Design review of a nanobody against replication protein O

The target is replication protein O from Pseudomonadota, possibly a single domain of it: MNTRAAVAPGITAELLLEVFDLPVSFHRCLVPITGGVTAALMLSQAIWTTQAIDRAANGWFSKSQDQWTDETGLSRWEQETARRALRSAGFLEERRVGMPAKLWFRVRPEAVWRALQAHTPADRR

The starting binder is a 115-residue nanobody: QLQLVESGGGLVQAGGSMRLSCAASRNIRRFIVGWHRQAPGKQRELVAKIFSFYTNYADSVKGRFTISRDNTKNTVYLQMNSLKVEDTAVYYCAALSRSSKQAYWGQGTQVTVSS

In silico complex, binder last:
């Protein structure tokens, strides 16, 4: 076997990981308390956003539907469903402010914490 | 897989101004990007950070420093006005995403404020 035809480089998982954009992640512990992966992903991003804002904002941040999509990959329908679940659970407040109105959000960390504690098995006490 | 290169440092007199740049090797819109500084013998401290249009500043620089971002150039800037001798430090750019456990850091640029 002294000669062979040139072989095009194969597409491997390692190549894909090097050329993809950075993955979007969520906290698995939030799935049982939010009702699903899409809500857990949105809440995870909301908590992430909260750490980046000025303390004077008291946790409030504005984020458009397009910004949610860019940051999470969630469609409009997935966002609407997730927002409803998170409001219903008391984890994410919403407010419309301004002219034209912008949608503002605030995580309720104490509510999230209480829900996690209530869900956590007793053997973790 | 993210490289950060700082530039714009140097020597400046107290009361002067300087702009630092942090050029990123890829799109940084979903990163928290920050400037940190470390003076000799001191711990590295956060100076300013930006995510989307959200900004946050250390109390010691509020009103004097402005962080900004140009996503078309993948670059974050730190405009430093009314510089004080206490601002003398090596300034580092750092970027963090939720997909990484550790921040990406530049090599730093020296800022020296003389009286």
């Amino acid at each position: 076997m002294n000669t062979r035809a040139a072989v095009a480089p194969g597409i491997t998982a390692e190549l894909l990981l090097e050329v993809f954009d950075l993955p979007v992640s969520f906290h698995r512990c939030l799935v049982p308390i939010t009702g699903g992966v899409t809500a857990a992903l949105m809440l995870s991003q909301a908590i992430w956003t909260t750490q980046a804002i000025d303390r004077a904002a008291n946790g409030w941040f504005s984020k458009s539907q397009d910004q949610w999509t860019d940051e999470t990959g969630l469609s409009r329908w997935e966002q609407e469903t997730a927002r409803r679940a998170l409001r219903s659970a008391g984890f994410l407040e919403e407010r419309r402010v301004g002219m034209p109105a912008k949608l503002w959000f605030r995580v309720r960390p104490e509510a999230v914490w209480r829900a996690l504690q209530a869900h956590t098995p007793a053997d973790r006490r | 897989q993210l490289q950060l290169v700082e530039s714009g440092g140097g020597l400046v007199q107290a009361g002067g101004s300087m702009r630092l740049s942090c050029a990123a090797s890829r799109n940084i819109r979903r990163f928290i990007v920050g400037w940190h500084r470390q003076a000799p013998g001191k711990q590295r401290e956060l100076v300013a950070k930006i995510f989307s249009f959200y900004t946050n500043y250390a109390d010691s620089v509020k009103g004097r420093f402005t962080i900004s971002r140009d996503n078309t150039k993948n670059t974050v800037y730190l405009q430093m006005n009314s510089l004080k001798v206490e601002d003398t430090a090596v300034y580092y750019c750092a970027a963090l995403s939720r997909s990484s456990k550790q921040a990406y850091w530049g090599q730093g640029t020296q800022v020296t404020v003389s009286s």

The site comprises a helical stretch of the target from Ser44 to Ala52, a loop from Leu22 to His27, loop residues Ile53 and Asp54, a strand around Phe61, and helical residues Gln67, Asp70 and Glu71. Numbering is sequential along each chain and follows no antibody scheme. Every structure and binding verdict here comes from prediction, not measurement.

The first candidate combines p.Arg98Leu and p.Ser99Ile in CDR3, and of the two designs, the starting one is the better predicted binder. Originally, Arg98 hydrogen-bonds to the target's Ser25 backbone and lies against Ser44 and Trp48, while Ser99 meets target Pro23. The variant cannot be placed reliably. Losing polar groups may hurt, but neither substitution is isolated. The start remains the working design.

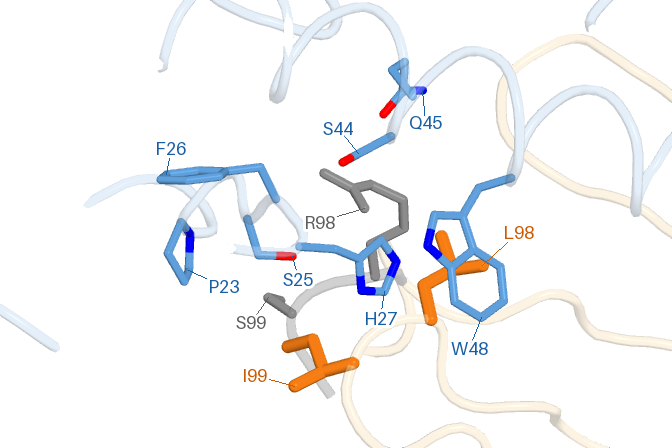
Binder p.Arg98Leu and p.Ser99Ile near target Pro23, Ser25, Ser44 and Trp48, with old side chains gray, new ones orange and target residues blue. Each close-up shows one of several predicted models, with close polar atoms joined by dashes; the discussion ignores those that don't recur across predictions.

For p.Arg98Gln, the predicted verdict is a greatly improved binder. Glutamine keeps the contact with target Trp48 and gives up those with Ser25 and Ser44. A smaller, neutral, polar side chain seems to suit this space between loop and helix. Gln98 is carried forward.

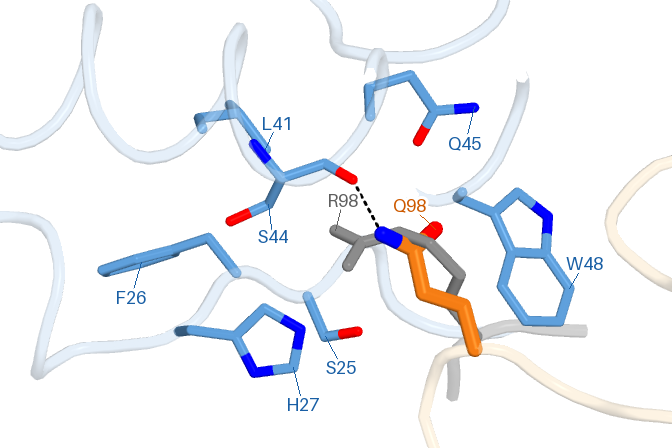
Binder p.Arg98Gln with target Ser25, Ser44, Gln45 and Trp48.

Once p.Ile32Met is introduced in CDR1, predicted binding is neither tighter nor weaker. Both hydrophobic side chains rest against target Trp48, Gln51 and Ala52, although the binder's Phe51 loses touch with target Thr49 in the variant. Ile32 stays.

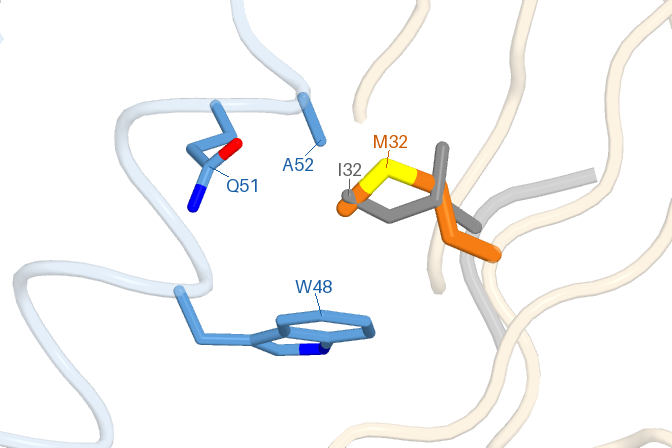
Binder p.Ile32Met with target Trp48, Gln51 and Ala52.

Relative to the working design, p.Lys101Arg in CDR3 gives an equivalent predicted binder. Lysine has no consistent partner, and arginine, with the same charge, only grazes target His27. The substitution is not kept.

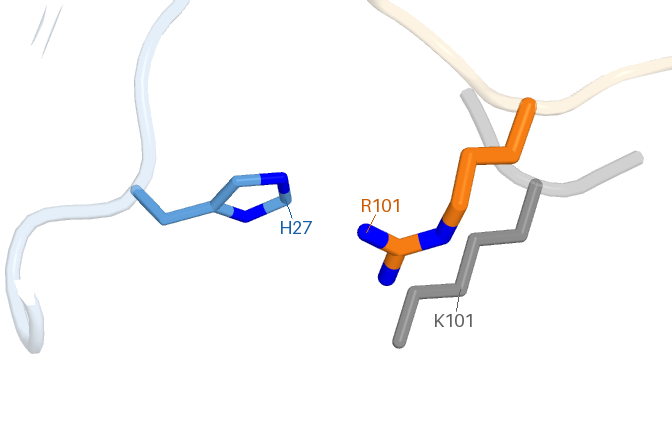
Binder p.Lys101Arg with target His27.

Together, p.Phe51Trp and p.Tyr54Arg in CDR2 are expected to impair binding severely. Phe51 sits against target Trp48, Thr49, Ala52 and Glu71. Tyr54 covers target Thr49, Ala52, Ile53 and Phe61 and hydrogen-bonds to the Ser62 backbone. The variant has no dependable docking position. A larger ring or a charge on this largely nonpolar patch could be responsible, and both are discarded.

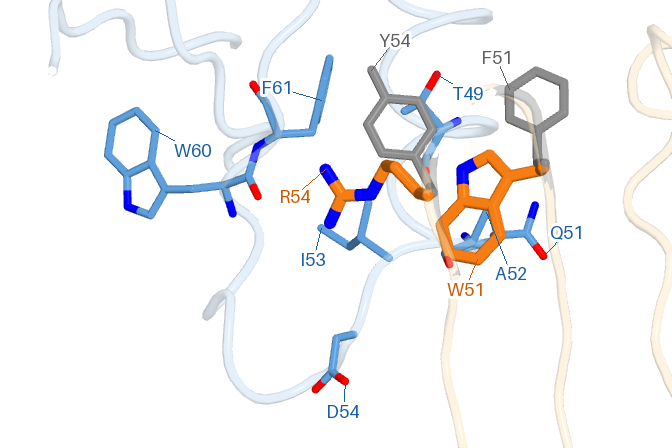
Binder p.Phe51Trp and p.Tyr54Arg, laid onto the earlier pose, with target Thr49, Ala52, Ile53 and Phe61.

Between the working design and a candidate with p.Gln98Arg and p.Lys101Gly, the working design is by far the better predicted binder. Gln98 had leaned on target Trp48 and Lys101 had no lasting contact, but the variant's placement is uncertain. The result agrees with the earlier preference for glutamine, though glycine may also loosen CDR3. Neither is adopted.

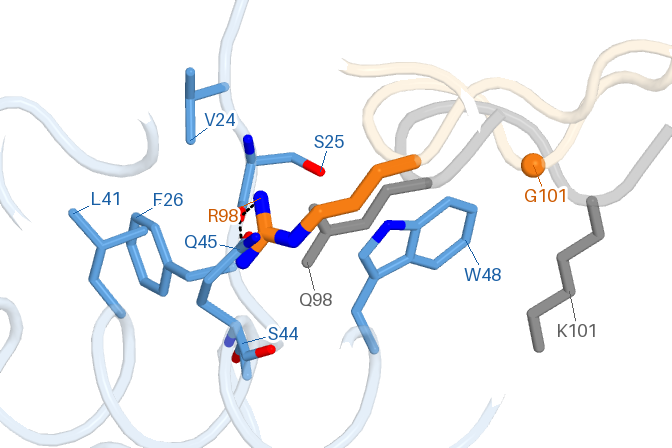
Binder p.Gln98Arg and p.Lys101Gly with target Ser25, Ser44, Gln45 and Trp48.

For p.Arg30Phe in CDR1, the computed verdict is an equivalent binder. Arginine forms a salt bridge with target Asp21 and touches Val24, whereas phenylalanine lies against target Asp70 and Glu71. One set of contacts apparently offsets the other, and Arg30 stays.

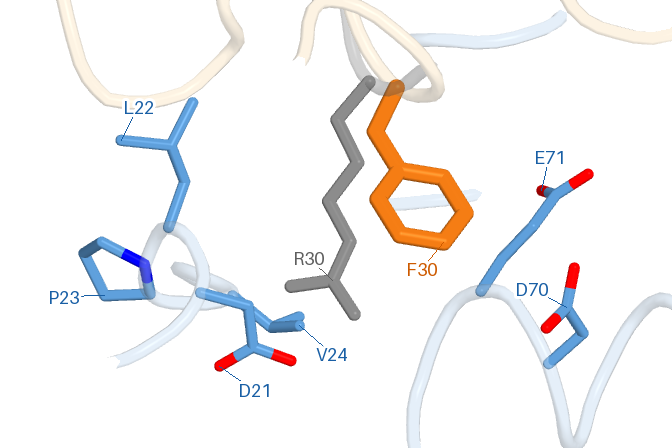
Binder p.Arg30Phe with target Asp21, Val24, Asp70 and Glu71.

With p.Asn56Ser in CDR2, the nanobody becomes a tighter predicted binder. Asparagine hydrogen-bonds to the target's Ile53 backbone and presses against Ile53 and Asp54, while serine only brushes these and Ala52. The contacts do not explain the gain, though a shorter side chain may ease crowding. Ser56 joins the working design.

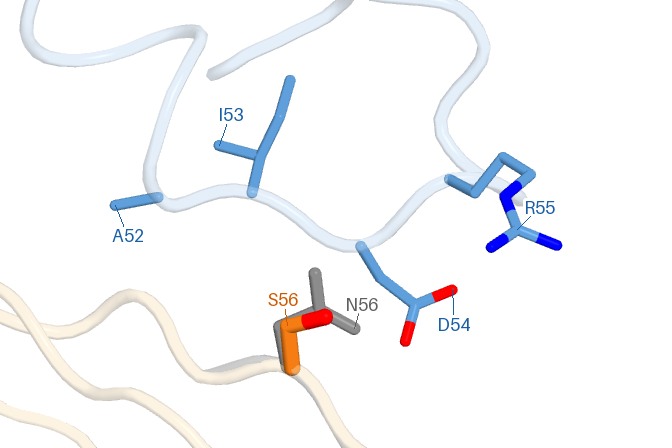
Binder p.Asn56Ser with target Ala52, Ile53 and Asp54.

Relative to this working design, p.Lys49Tyr with p.Thr55Lys makes a much poorer predicted binder. In CDR2, Lys49 hydrogen-bonds to the target's Gln51 backbone and touches Ala52, and Thr55 skims target Ala52, Ile53 and Asp54. No trustworthy arrangement emerges for the variant. Either bulkier residue might obstruct this close approach, and both are dropped.

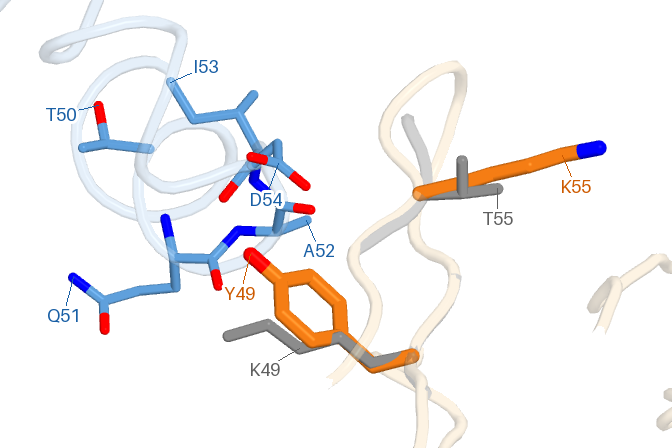
Binder p.Lys49Tyr and p.Thr55Lys, laid onto the earlier pose, with target Gln51, Ala52, Ile53 and Asp54.

The substitution p.Gln98Tyr is predicted to impair binding greatly. In the current model, Gln98 hydrogen-bonds to target Gln45 as well as touching Trp48. Tyrosine spreads over target Ser25, Phe26, His27, Ser44 and Trp48, with hydrogen bonds to His27 and Ser44. These additions apparently fail to compensate for its bulk or the missing Gln45 bond. Gln98 stays.

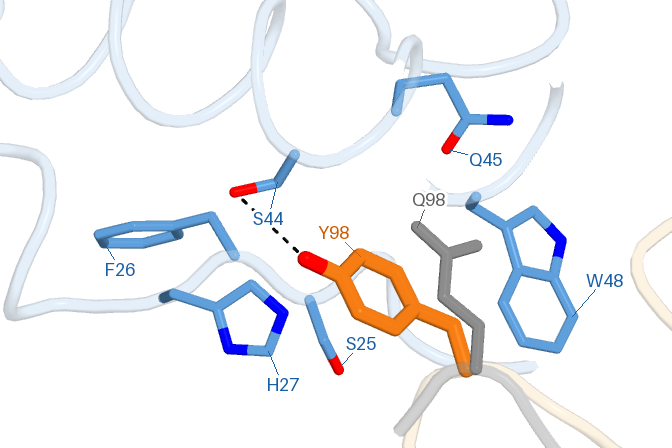
Binder p.Gln98Tyr with target Ser25, Phe26, His27, Ser44, Gln45 and Trp48.

When p.Lys101Arg is tried again, now with Ser56 present, neither it nor the working design is the better predicted binder. Neither side chain engages the target consistently, and lysine is retained.

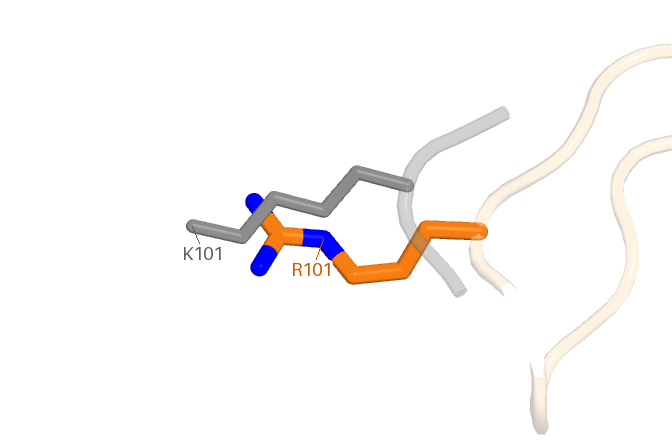
Binder p.Lys101Arg, with no target residue near enough to draw.

For p.Arg26Lys in CDR1, the predicted verdict is an equivalent binder. Arginine rests on target Leu22 and lysine finds no regular partner, which suggests that this contact contributes little. Arg26 stays.

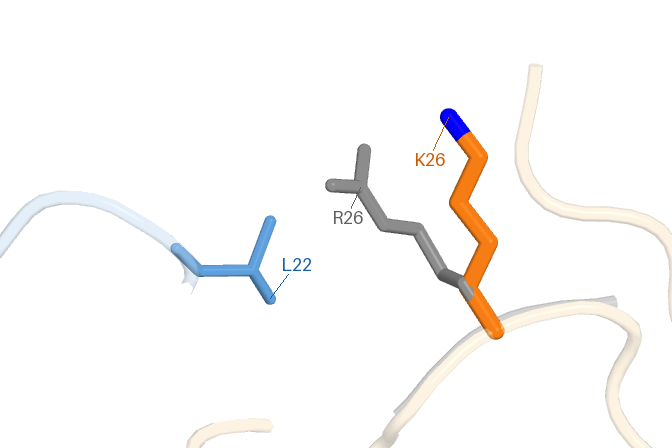
Binder p.Arg26Lys with target Leu22.

Once p.Ile32Leu and p.Gln98Tyr are introduced together, modelled binding becomes far weaker. Leucine keeps target Trp48 but loses Gln51 and Ala52, and the binder's Tyr54 also loses Ala52. Tyr98 again trades the bond to target Gln45 for bonds to His27 and Ser44. Since tyrosine alone already carries a large penalty, leucine's effect is unclear. Neither is kept.

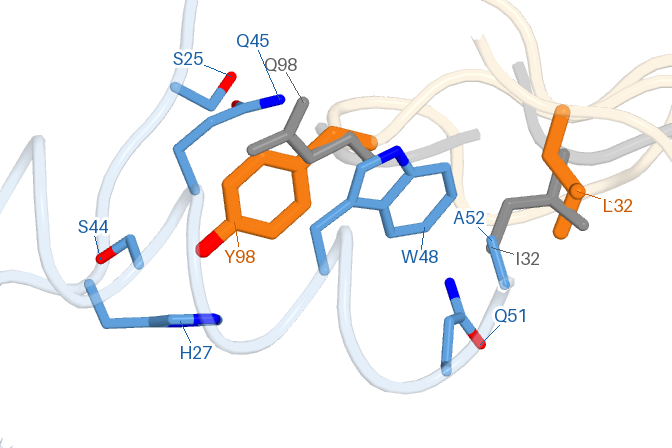
Binder p.Ile32Leu and p.Gln98Tyr with target His27, Ser44, Gln45, Trp48, Gln51 and Ala52.

Compared with the working design, p.Gln98Trp makes a much poorer predicted binder. Tryptophan hydrogen-bonds to the target's Ser25 backbone and contacts His27, Ser44 and Trp48, but lacks the Gln45 bond. The binder's Arg26 also leaves target Leu22. Like arginine and tyrosine, tryptophan reaches Ser44 and fares worse than glutamine, suggesting that large residues fit poorly here. It is set aside.

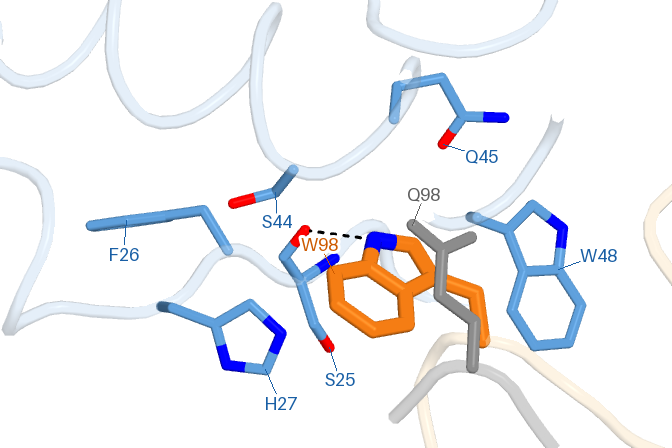
Binder p.Gln98Trp with target Ser25, His27, Ser44, Gln45 and Trp48.

Pairing p.Ser99Ala with p.Lys101Arg is expected to make essentially no difference to binding. Serine and alanine both sit at the edge of contact with target Ser25, and position 101 remains unengaged. The serine hydroxyl seems dispensable, and the working design is unchanged.

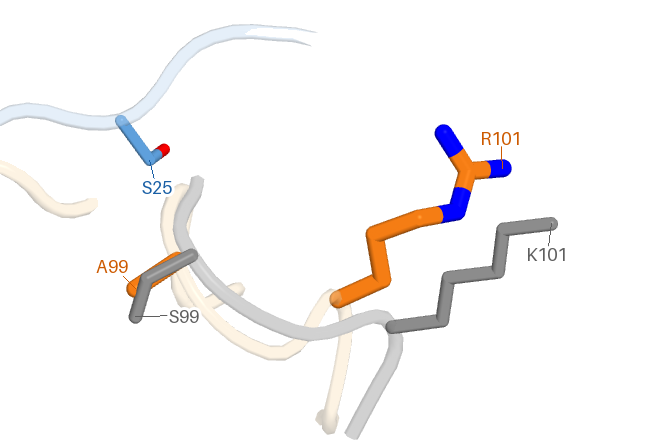
Binder p.Ser99Ala and p.Lys101Arg with target Ser25.

Of the working design and the CDR1 candidate p.Phe31Asp, the candidate is the better predicted binder. Phenylalanine's contact with target Leu22 disappears and aspartate only grazes Trp48, but the backbone of the binder's Arg30 gains a hydrogen bond to Trp48. The benefit may therefore come from the loop settling differently. Asp31 is carried forward.

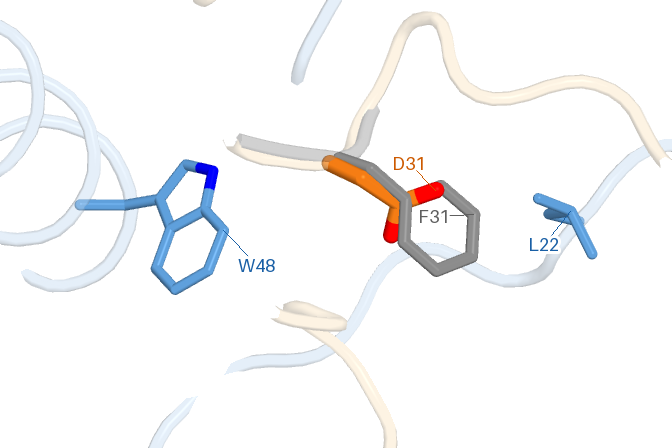
Binder p.Phe31Asp with target Leu22 and Trp48.

For p.Arg30Tyr with p.Lys101Arg, the predicted verdict is an improved binder. Position 30 keeps its backbone bond to target Trp48 and exchanges a bond to the Glu71 backbone for bonds to Asp70's backbone and side chain, while lying against both acidic residues. Where Lys101 had just reached target His27, arginine hydrogen-bonds to Ser25 and His27 and rests against His27 and Trp48. The binder's Gln98 gains contact with target Val24 and backbone bonds with Ser25, while its Ser56 loses target Asp54. Neither substitution is tested alone in this background, so the credit belongs to the pair, and both are kept.

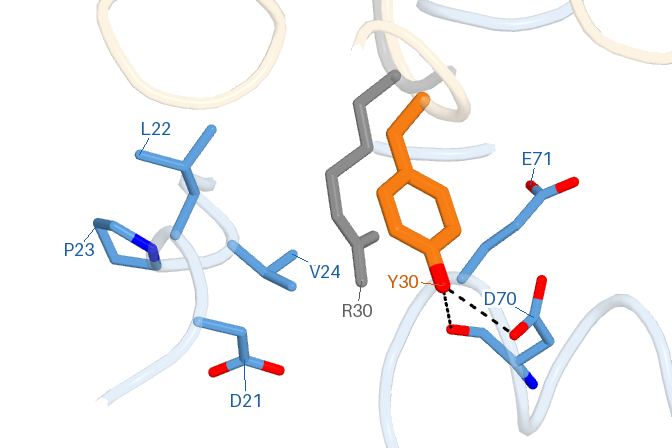
Binder p.Arg30Tyr with target Asp21, Val24, Asp70 and Glu71.

The best design overall carries p.Arg30Tyr, p.Phe31Asp, p.Asn56Ser, p.Arg98Gln and p.Lys101Arg. Its interface is modelled with confidence, and it is predicted to bind far better than the start.

Its sequence is: QLQLVESGGGLVQAGGSMRLSCAASRNIRYDIVGWHRQAPGKQRELVAKIFSFYTSYADSVKGRFTISRDNTKNTVYLQMNSLKVEDTAVYYCAALSQSSRQAYWGQGTQVTVSS

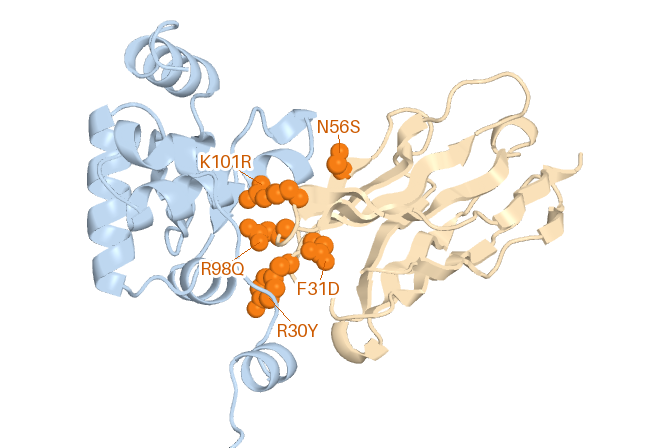
The whole final complex, with the target pale blue, the binder pale orange and side chains that differ from the start as orange spheres.

The predictions favor a binder that surrounds target Trp48 with hydrophobic side chains at positions 32, 51 and 96, and extends toward target Phe61 through Tyr54. Methionine is tolerated at 32. Phe51, Tyr54, Lys49 and Thr55 are best preserved, although the evidence comes only from paired substitutions. The clearest preference is for glutamine at 98, a modestly sized, neutral residue able to bond with target Gln45. Arginine and large aromatics are to be avoided there, even when they add contacts.

Around this core, the predictions favor a small serine at binder position 56 and aspartate over phenylalanine at 31. With those in place, they favor Tyr30 and Arg101 together, offering hydrogen bonds to target Asp70 and to the loop bearing Ser25 and His27. Conservative changes at binder positions 26 and 99 appear to matter little.